# Mutating a helical minibinder against a bacterial resolvase domain protein

Target, a bacterial resolvase domain protein: MENCKFVSYLRVSTVRQGTSGLGLEAQRAAVAVFLNGGDWILVQEVLEVESGKSNDRPALATALKLCRKHRATLVIAKLDRLARNVAFISNLMESGVEFVAVDMPQANRFVVHILAAVAEQEAEAT

Starting binder, 71 residues: SEYERFAMMFLRLARRAGKEALELFLEILEQLLAKARERDPNGDDPEERDFIRIHEHLIRETRRAIREFDQ

Here is the predicted structure of the unmutated complex.
Amino acid sequence: MENCKFVSYLRVSTVRQGTSGLGLEAQRAAVAVFLNGGDWILVQEVLEVESGKSNDRPALATALKLCRKHRATLVIAKLDRLARNVAFISNLMESGVEFVAVDMPQANRFVVHILAAVAEQEAEAT
Amino acid sequence: SEYERFAMMFLRLARRAGKEALELFLEILEQLLAKARERDPNGDDPEERDFIRIHEHLIRETRRAIREFDQ
């Protein structure tokens, strides 16, 4: 079995200082625990700085490009409120990149079922 | 709302994908609802109340869809 490559996607807020450093280290620790000491190769840690007002996520775009280039899995440290962000989820789904969310691992399995169903429908329609 | 329409799209896709997909969707919806209640335990945030309402509706519809698979 070949080594699994990953890109970690972490988030910090410009609004809250008191938890920013602890939040970042907690996210790093959660990713490390999730990978459970396996033979994973970190391609890059990508940090999104959230302003609270912009729905633009340039760091996600960077992370997805890296995942496609390296055939890596995107590891989202904390999906949390992003699960209801339509633009975020749409970009993730449209990317075709395999992902896991450390705080909601069932999301990956659900997406796999959805993508398979969409692919089957497109083949039958043709 | 945009989110509600988006989530209803996933329900339609899950119905087509099968019972296992619906069960996973239900788990996700229940987790999102629980998280929303944790963020607004006193019901003071109108946006969280709307999110909670939407998820309560979606959970009911998803459970109905699962029952329909058994008929």

The site was mostly helical. Target residues V86, I89, M104, F110 and I114 formed a hydrophobic surface facing binder helices 1 and 2. At one end, the target's charged D80, R81 and R84 met binder helices 2 and 3.

All structures and binding outcomes here were computed, and none was measured. Each design was made from the best one so far, which I call the working design.

## R39E

Binder R39, in helix 2, formed a salt bridge with target D80 but also lay close to the positive R81 and R84. The takeaway for R39E was that predicted binding improved.

E39 formed a salt bridge with target R81, at the price of sitting near the negative D80. The arginines probably dominated this patch, making an acid the better partner overall. R39E was carried forward.

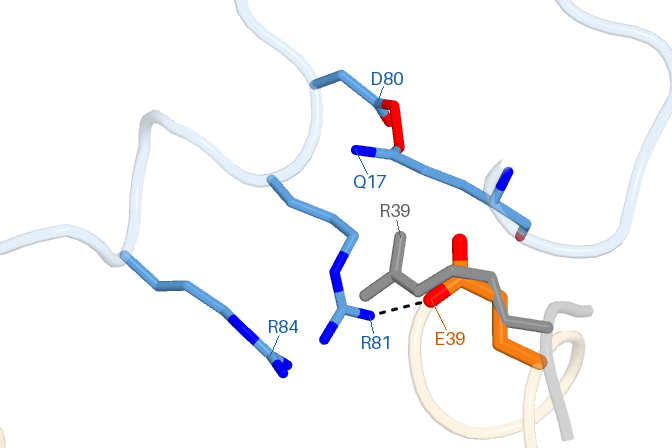
R39E beside target Q17, D80, R81 and R84, with the old side chain in gray, the new one in orange and target residues in blue. These views use one predicted model apiece and draw its polar contacts as dashes; some don't hold up in repeat predictions, and the text doesn't count them.

## A14R, F25W and L32I

Binder A14 and F25 both touched target F110, while L32 rested against target A83 and M104. This variant's predicted engagement with the target faded sharply.

It could not be placed reliably, so there were no new contacts to read. Larger side chains may have crowded F110, but this design alone could not assign blame. None of the mutations was kept.

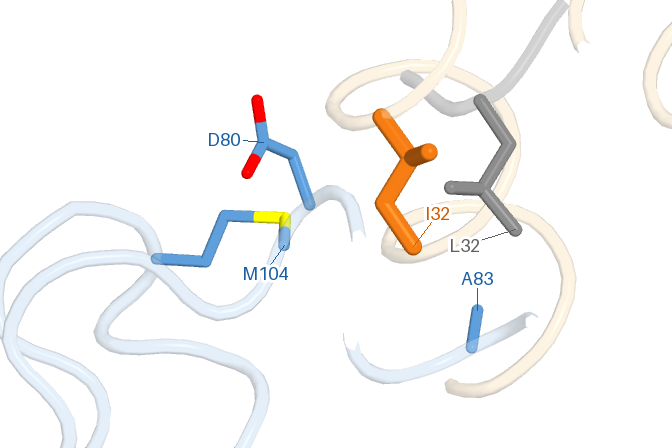
L32I with target D80, A83 and M104.

## A14R alone

This design changed only A14, the helix 1 residue whose methyl group met target F110. The binder bearing A14R was predicted to underperform the working design by a wide margin.

No dependable binding mode emerged. A long, charged side chain probably could not fit against the phenyl ring. A14R was enough to cause a loss like the previous one, though that did not clear F25W or L32I. A14 stayed.

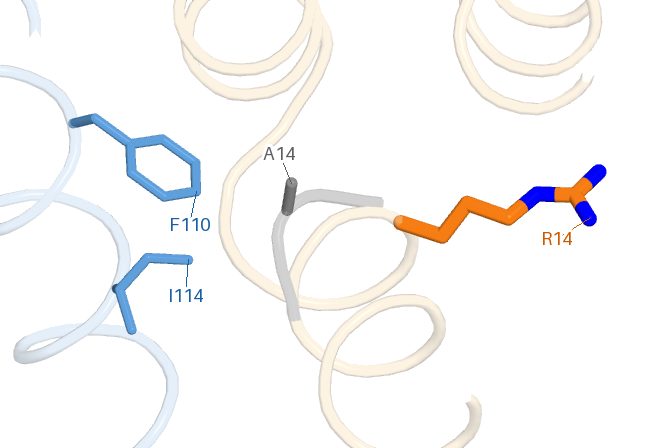
A14R laid onto the earlier design's pose, with target F110 and I114.

## F25D

Binder F25 contacted target F110 from helix 2. After F25D, the modelled interface was plausibly far less stable.

The bound arrangement became uncertain. Aspartate likely removed aromatic packing and put a charge where it would be poorly solvated, so F25 was retained.

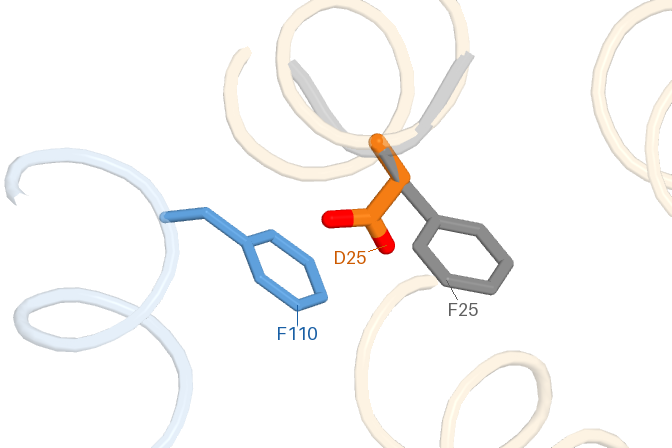
F25D superimposed on the earlier design's pose, beside target F110.

## I28V

Binder I28, in helix 2, nestled among target M104, Q106, A107 and F110. The verdict on I28V was that predicted binding deteriorated greatly.

There was no trustworthy complex to inspect. Valine is only one carbon smaller, which suggests that this spot needed filling closely. I28 remained.

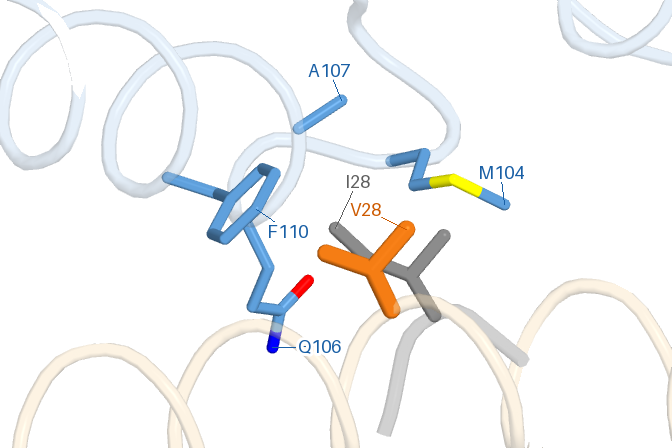
I28V among target M104, Q106, A107 and F110.

## F51M

Binder F51, in helix 3, lay against target R84. The F51M variant's engagement with the target likely intensified, according to the prediction.

M51 touched the same arginine, so the contacts did not explain the gain. A flexible methionine may have followed the arginine's side chain better than a rigid ring. F51M joined R39E in the working design.

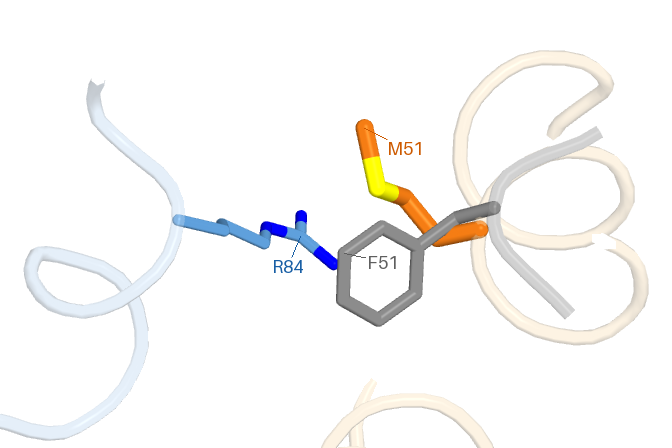
F51M next to target R84.

## A14R again

Binder A14 still touched target F110 in the updated working design. The binder bearing A14R fell far short of that design in predicted binding.

Once more its placement was unresolved, consistent with a lack of room that a change in helix 3 would not relieve. Alanine was kept.

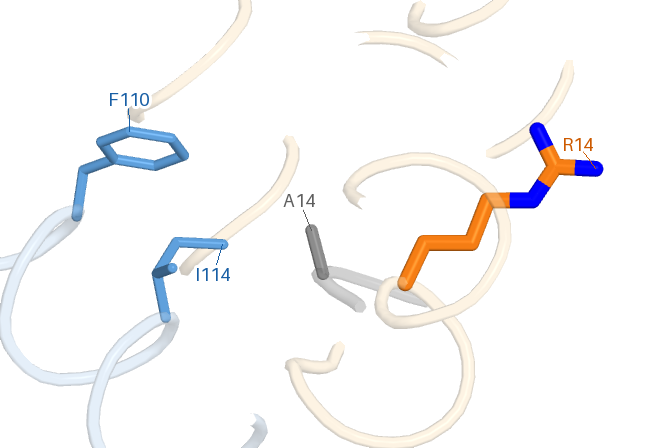
A14R with target F110 and I114.

## F6L, R16W and E48Y

Binder F6 covered target V86 and I89. Binder R16 formed a salt bridge with target E124, as did binder E48 with target R81 and R84. After these mutations, the computed interface was plausibly much less stable.

No reliable geometry was found. Reduced hydrophobic coverage and the removal of charge pairs could both have contributed, but their effects were not separable. The set was dropped.

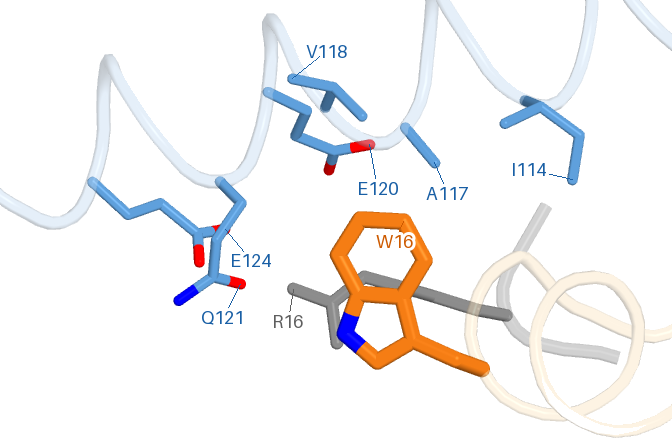
R16W with target I114, A117, V118, E120, Q121 and E124.

## H55W

Binder H55, in helix 3, had no consistent contact with the target. The upshot of H55W was that predicted binding held steady.

W55 reached target R84. Elsewhere, binder Y3 gained a hydrogen bond to the target A83 backbone, and binder L32 met target D80. Extra contacts evidently need not add up to a better design, and H55 stayed.

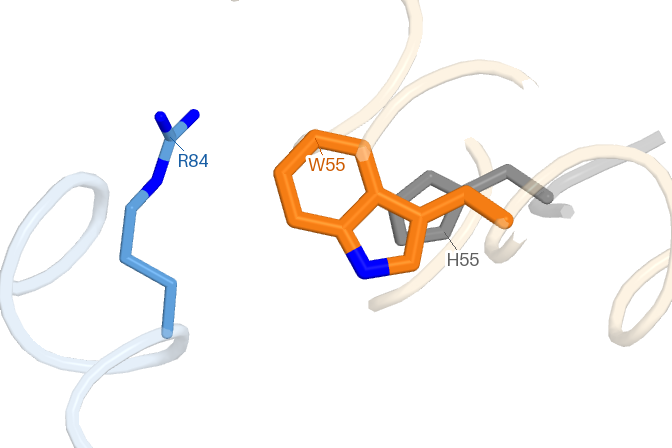
H55W beside target R84.

## F10L, L13W and L24I

In helix 1, binder F10 touched target F110 and I114, and L13 touched target I114 and V118. In helix 2, L24 met target Q106, R109 and F110. This variant's predicted engagement with the target grew stronger.

W13 spread across target I114, A117, V118 and Q121, L10 met M93 and F110, and I24 kept the same partners. Binder H55 gained contact with target R84, while binder I28 lost target A107. The broad indole offered an appealing explanation, but no mutation was tested alone. All three were carried forward.

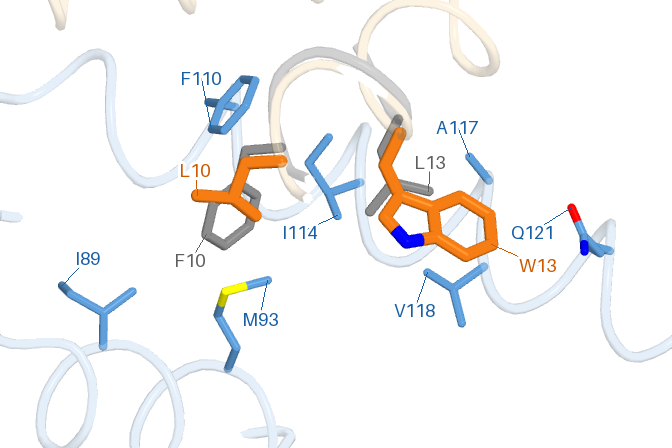
L13W and F10L with target I89, M93, F110, I114, A117, V118 and Q121.

## E48R

Binder E48, in helix 3, now formed a salt bridge with target R84. The binder bearing E48R was computed to trail the working design by a long way.

Its position on the target was uncertain. Reversing the charge probably turned attraction into repulsion, so E48 was retained.

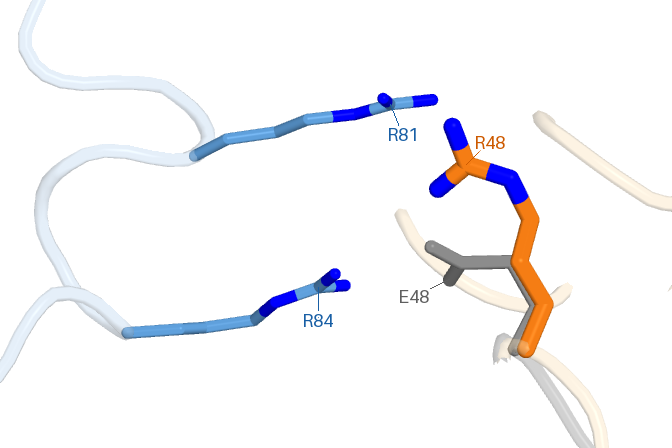
E48R laid onto the earlier design's pose, with target R81 and R84.

## E2K

Binder E2, at the start of helix 1, leaned on target V86. After E2K, the modelled interface was plausibly as stable as before.

K2 also touched V86. Either residue can offer methylene groups to a valine, which may be why charge mattered little. The working design kept E2.

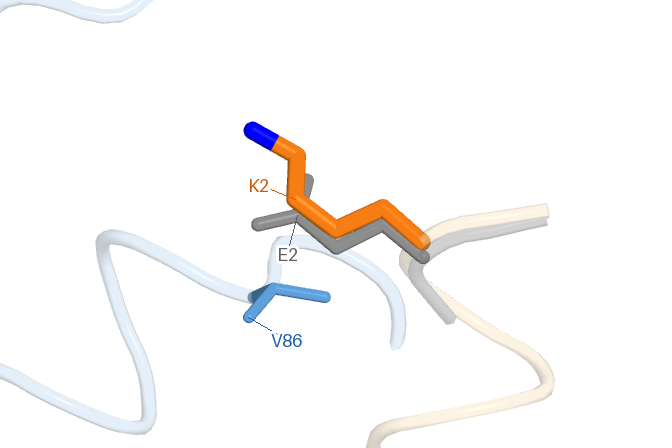
E2K next to target V86.

## E39D

Binder E39 paired with target R81 while lying near D80. For E39D, the result was essentially no change in predicted binding.

D39 lay against R81 and preserved the salt bridge. Together with R39E, this suggested that negative charge counted for more than length here. E39 stayed.

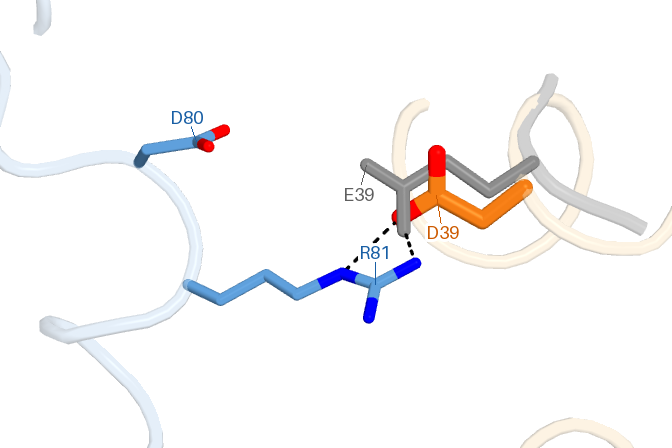
E39D with target D80 and R81.

## W13F, Q31T and L32E

Binder W13 covered target I114, A117, V118 and Q121. Binder Q31 touched target M104 and hydrogen-bonded to Q106 and the D103 backbone, while binder L32 met target A83 and M104. The variant's expected engagement with the target weakened drastically.

No credible complex resulted. A smaller ring, a shorter hydrogen-bonding side chain and a charge at a nonpolar contact were all possible causes. None of the mutations was adopted.

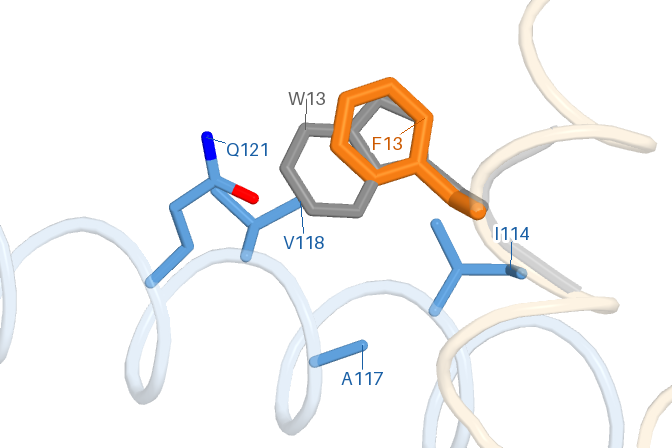
W13F overlaid on the earlier design's pose, with target I114, A117, V118 and Q121.

## F6H

Binder F6, in helix 1, sat over target V86 and I89. The binder bearing F6H performed far below the working design in the prediction.

H6 only grazed target S90. Binder E2 also lost target V86, although binder I28 regained target A107. The smaller, more polar ring was probably a poor match for this aliphatic patch. F6 remained.

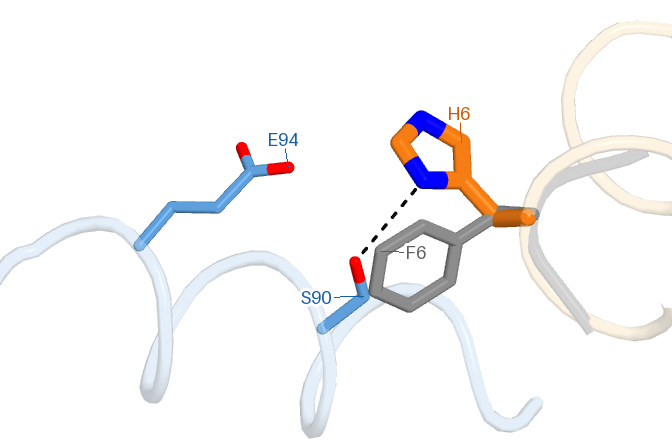
F6H with the old binder laid onto the new pose, showing target S90 and E94.

## L10W

Binder L10 contacted target M93 and F110. After L10W, the predicted interface was plausibly less stable.

W10 kept those partners and added target I114, while binder H55 lost target R84. The bulky indole may have nudged the binder out of its preferred seating. L10 was kept.

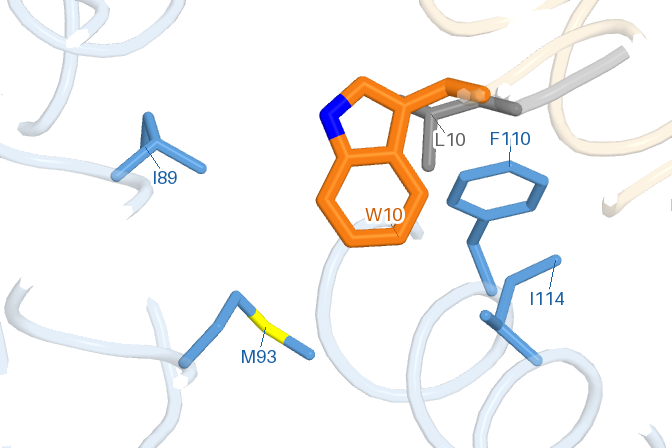
L10W among target I89, M93, F110 and I114.

## M51Y

Binder M51 rested on target R84. The takeaway for M51Y was that predicted binding deteriorated.

Y51 still touched R84, but binder H55 no longer did, and binder K35 lost its salt bridge with target D80. Both phenylalanine and tyrosine had now fared worse than methionine, suggesting that a rigid ring fitted awkwardly here. M51 stayed.

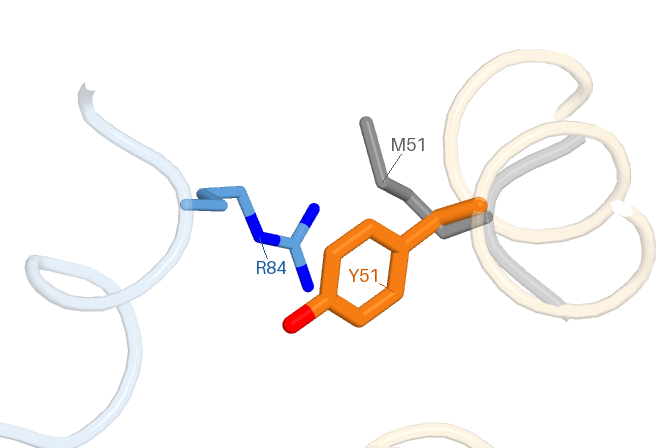
M51Y beside target R84.

## I28K

Binder I28 sat against target M104, Q106 and F110. The I28K variant's modelled engagement with the target fell away steeply.

Its binding mode could not be established. Lysine would likely bury a charge in largely nonpolar surroundings. With I28V, this pointed to a need for both size and hydrophobicity, and I28 was retained.

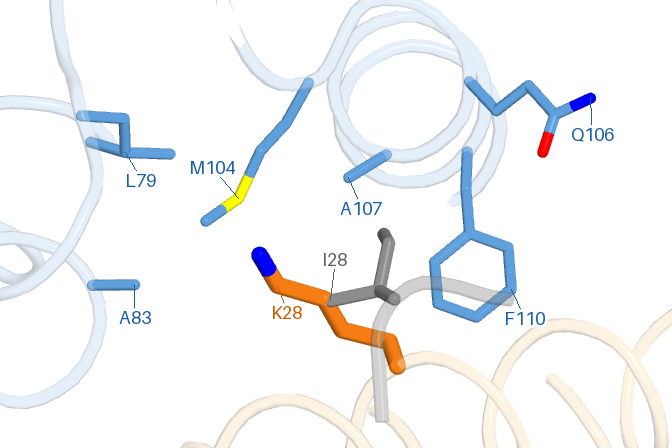
I28K with target L79, A83, M104, Q106, A107 and F110.

## R16L

Binder R16, in helix 1, now lay along target Q121 and hydrogen-bonded to it. The binder bearing R16L was predicted to perform like the working design.

L16 made no persistent target contact. The lost hydrogen bond was apparently worth little, perhaps because water could replace it. The mutation was not kept.

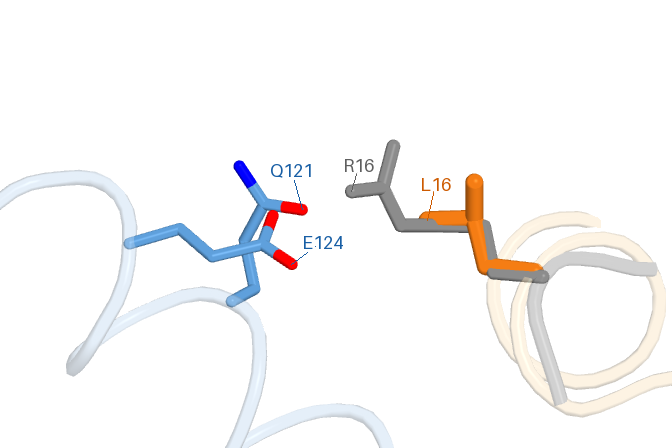
R16L with target Q121 and E124.

## The final design

The best design combined F10L, L13W, L24I, R39E and F51M. Its predicted binding was far better than the starting binder's, and its interface was modelled with confidence.

Final sequence: SEYERFAMMLLRWARRAGKEALEIFLEILEQLLAKAREEDPNGDDPEERDMIRIHEHLIRETRRAIREFDQ

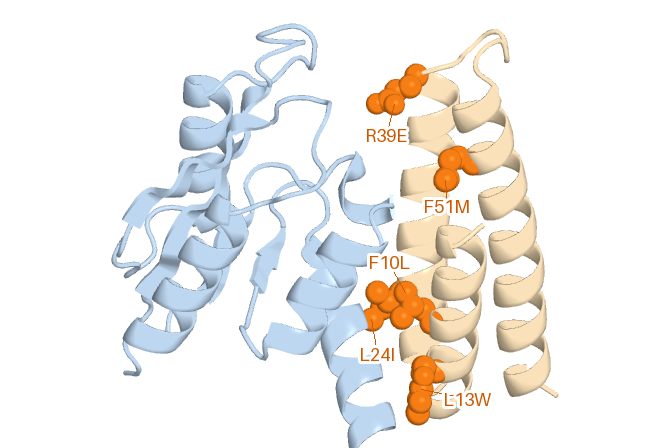
The whole final complex, with the target in pale blue, the binder in pale orange and side chains that differ from the start as orange spheres.

## What this target wants from a binder

The predictions favored a closely fitted hydrophobic center around target F110, with a small alanine at binder position 14, phenylalanine at 25 and isoleucine at 28. They also favored binder F6 over histidine against target V86 and I89. Binder L10, W13 and I24 helped as a set. Binder Q31 and L32 contacted the target around M104, but their individual importance went untested.

Near target R81 and R84, the predictions favored acids on the binder, glutamate or aspartate at 39 and glutamate at 48, along with a flexible methionine at 51. Binder positions 2, 16 and 55 tolerated the substitutions tried.

The binder changes they argued against were charged residues at 14, 25 or 28, shortening I28, tryptophan at 10, aromatic rings at 51, and arginines facing the target's own arginines.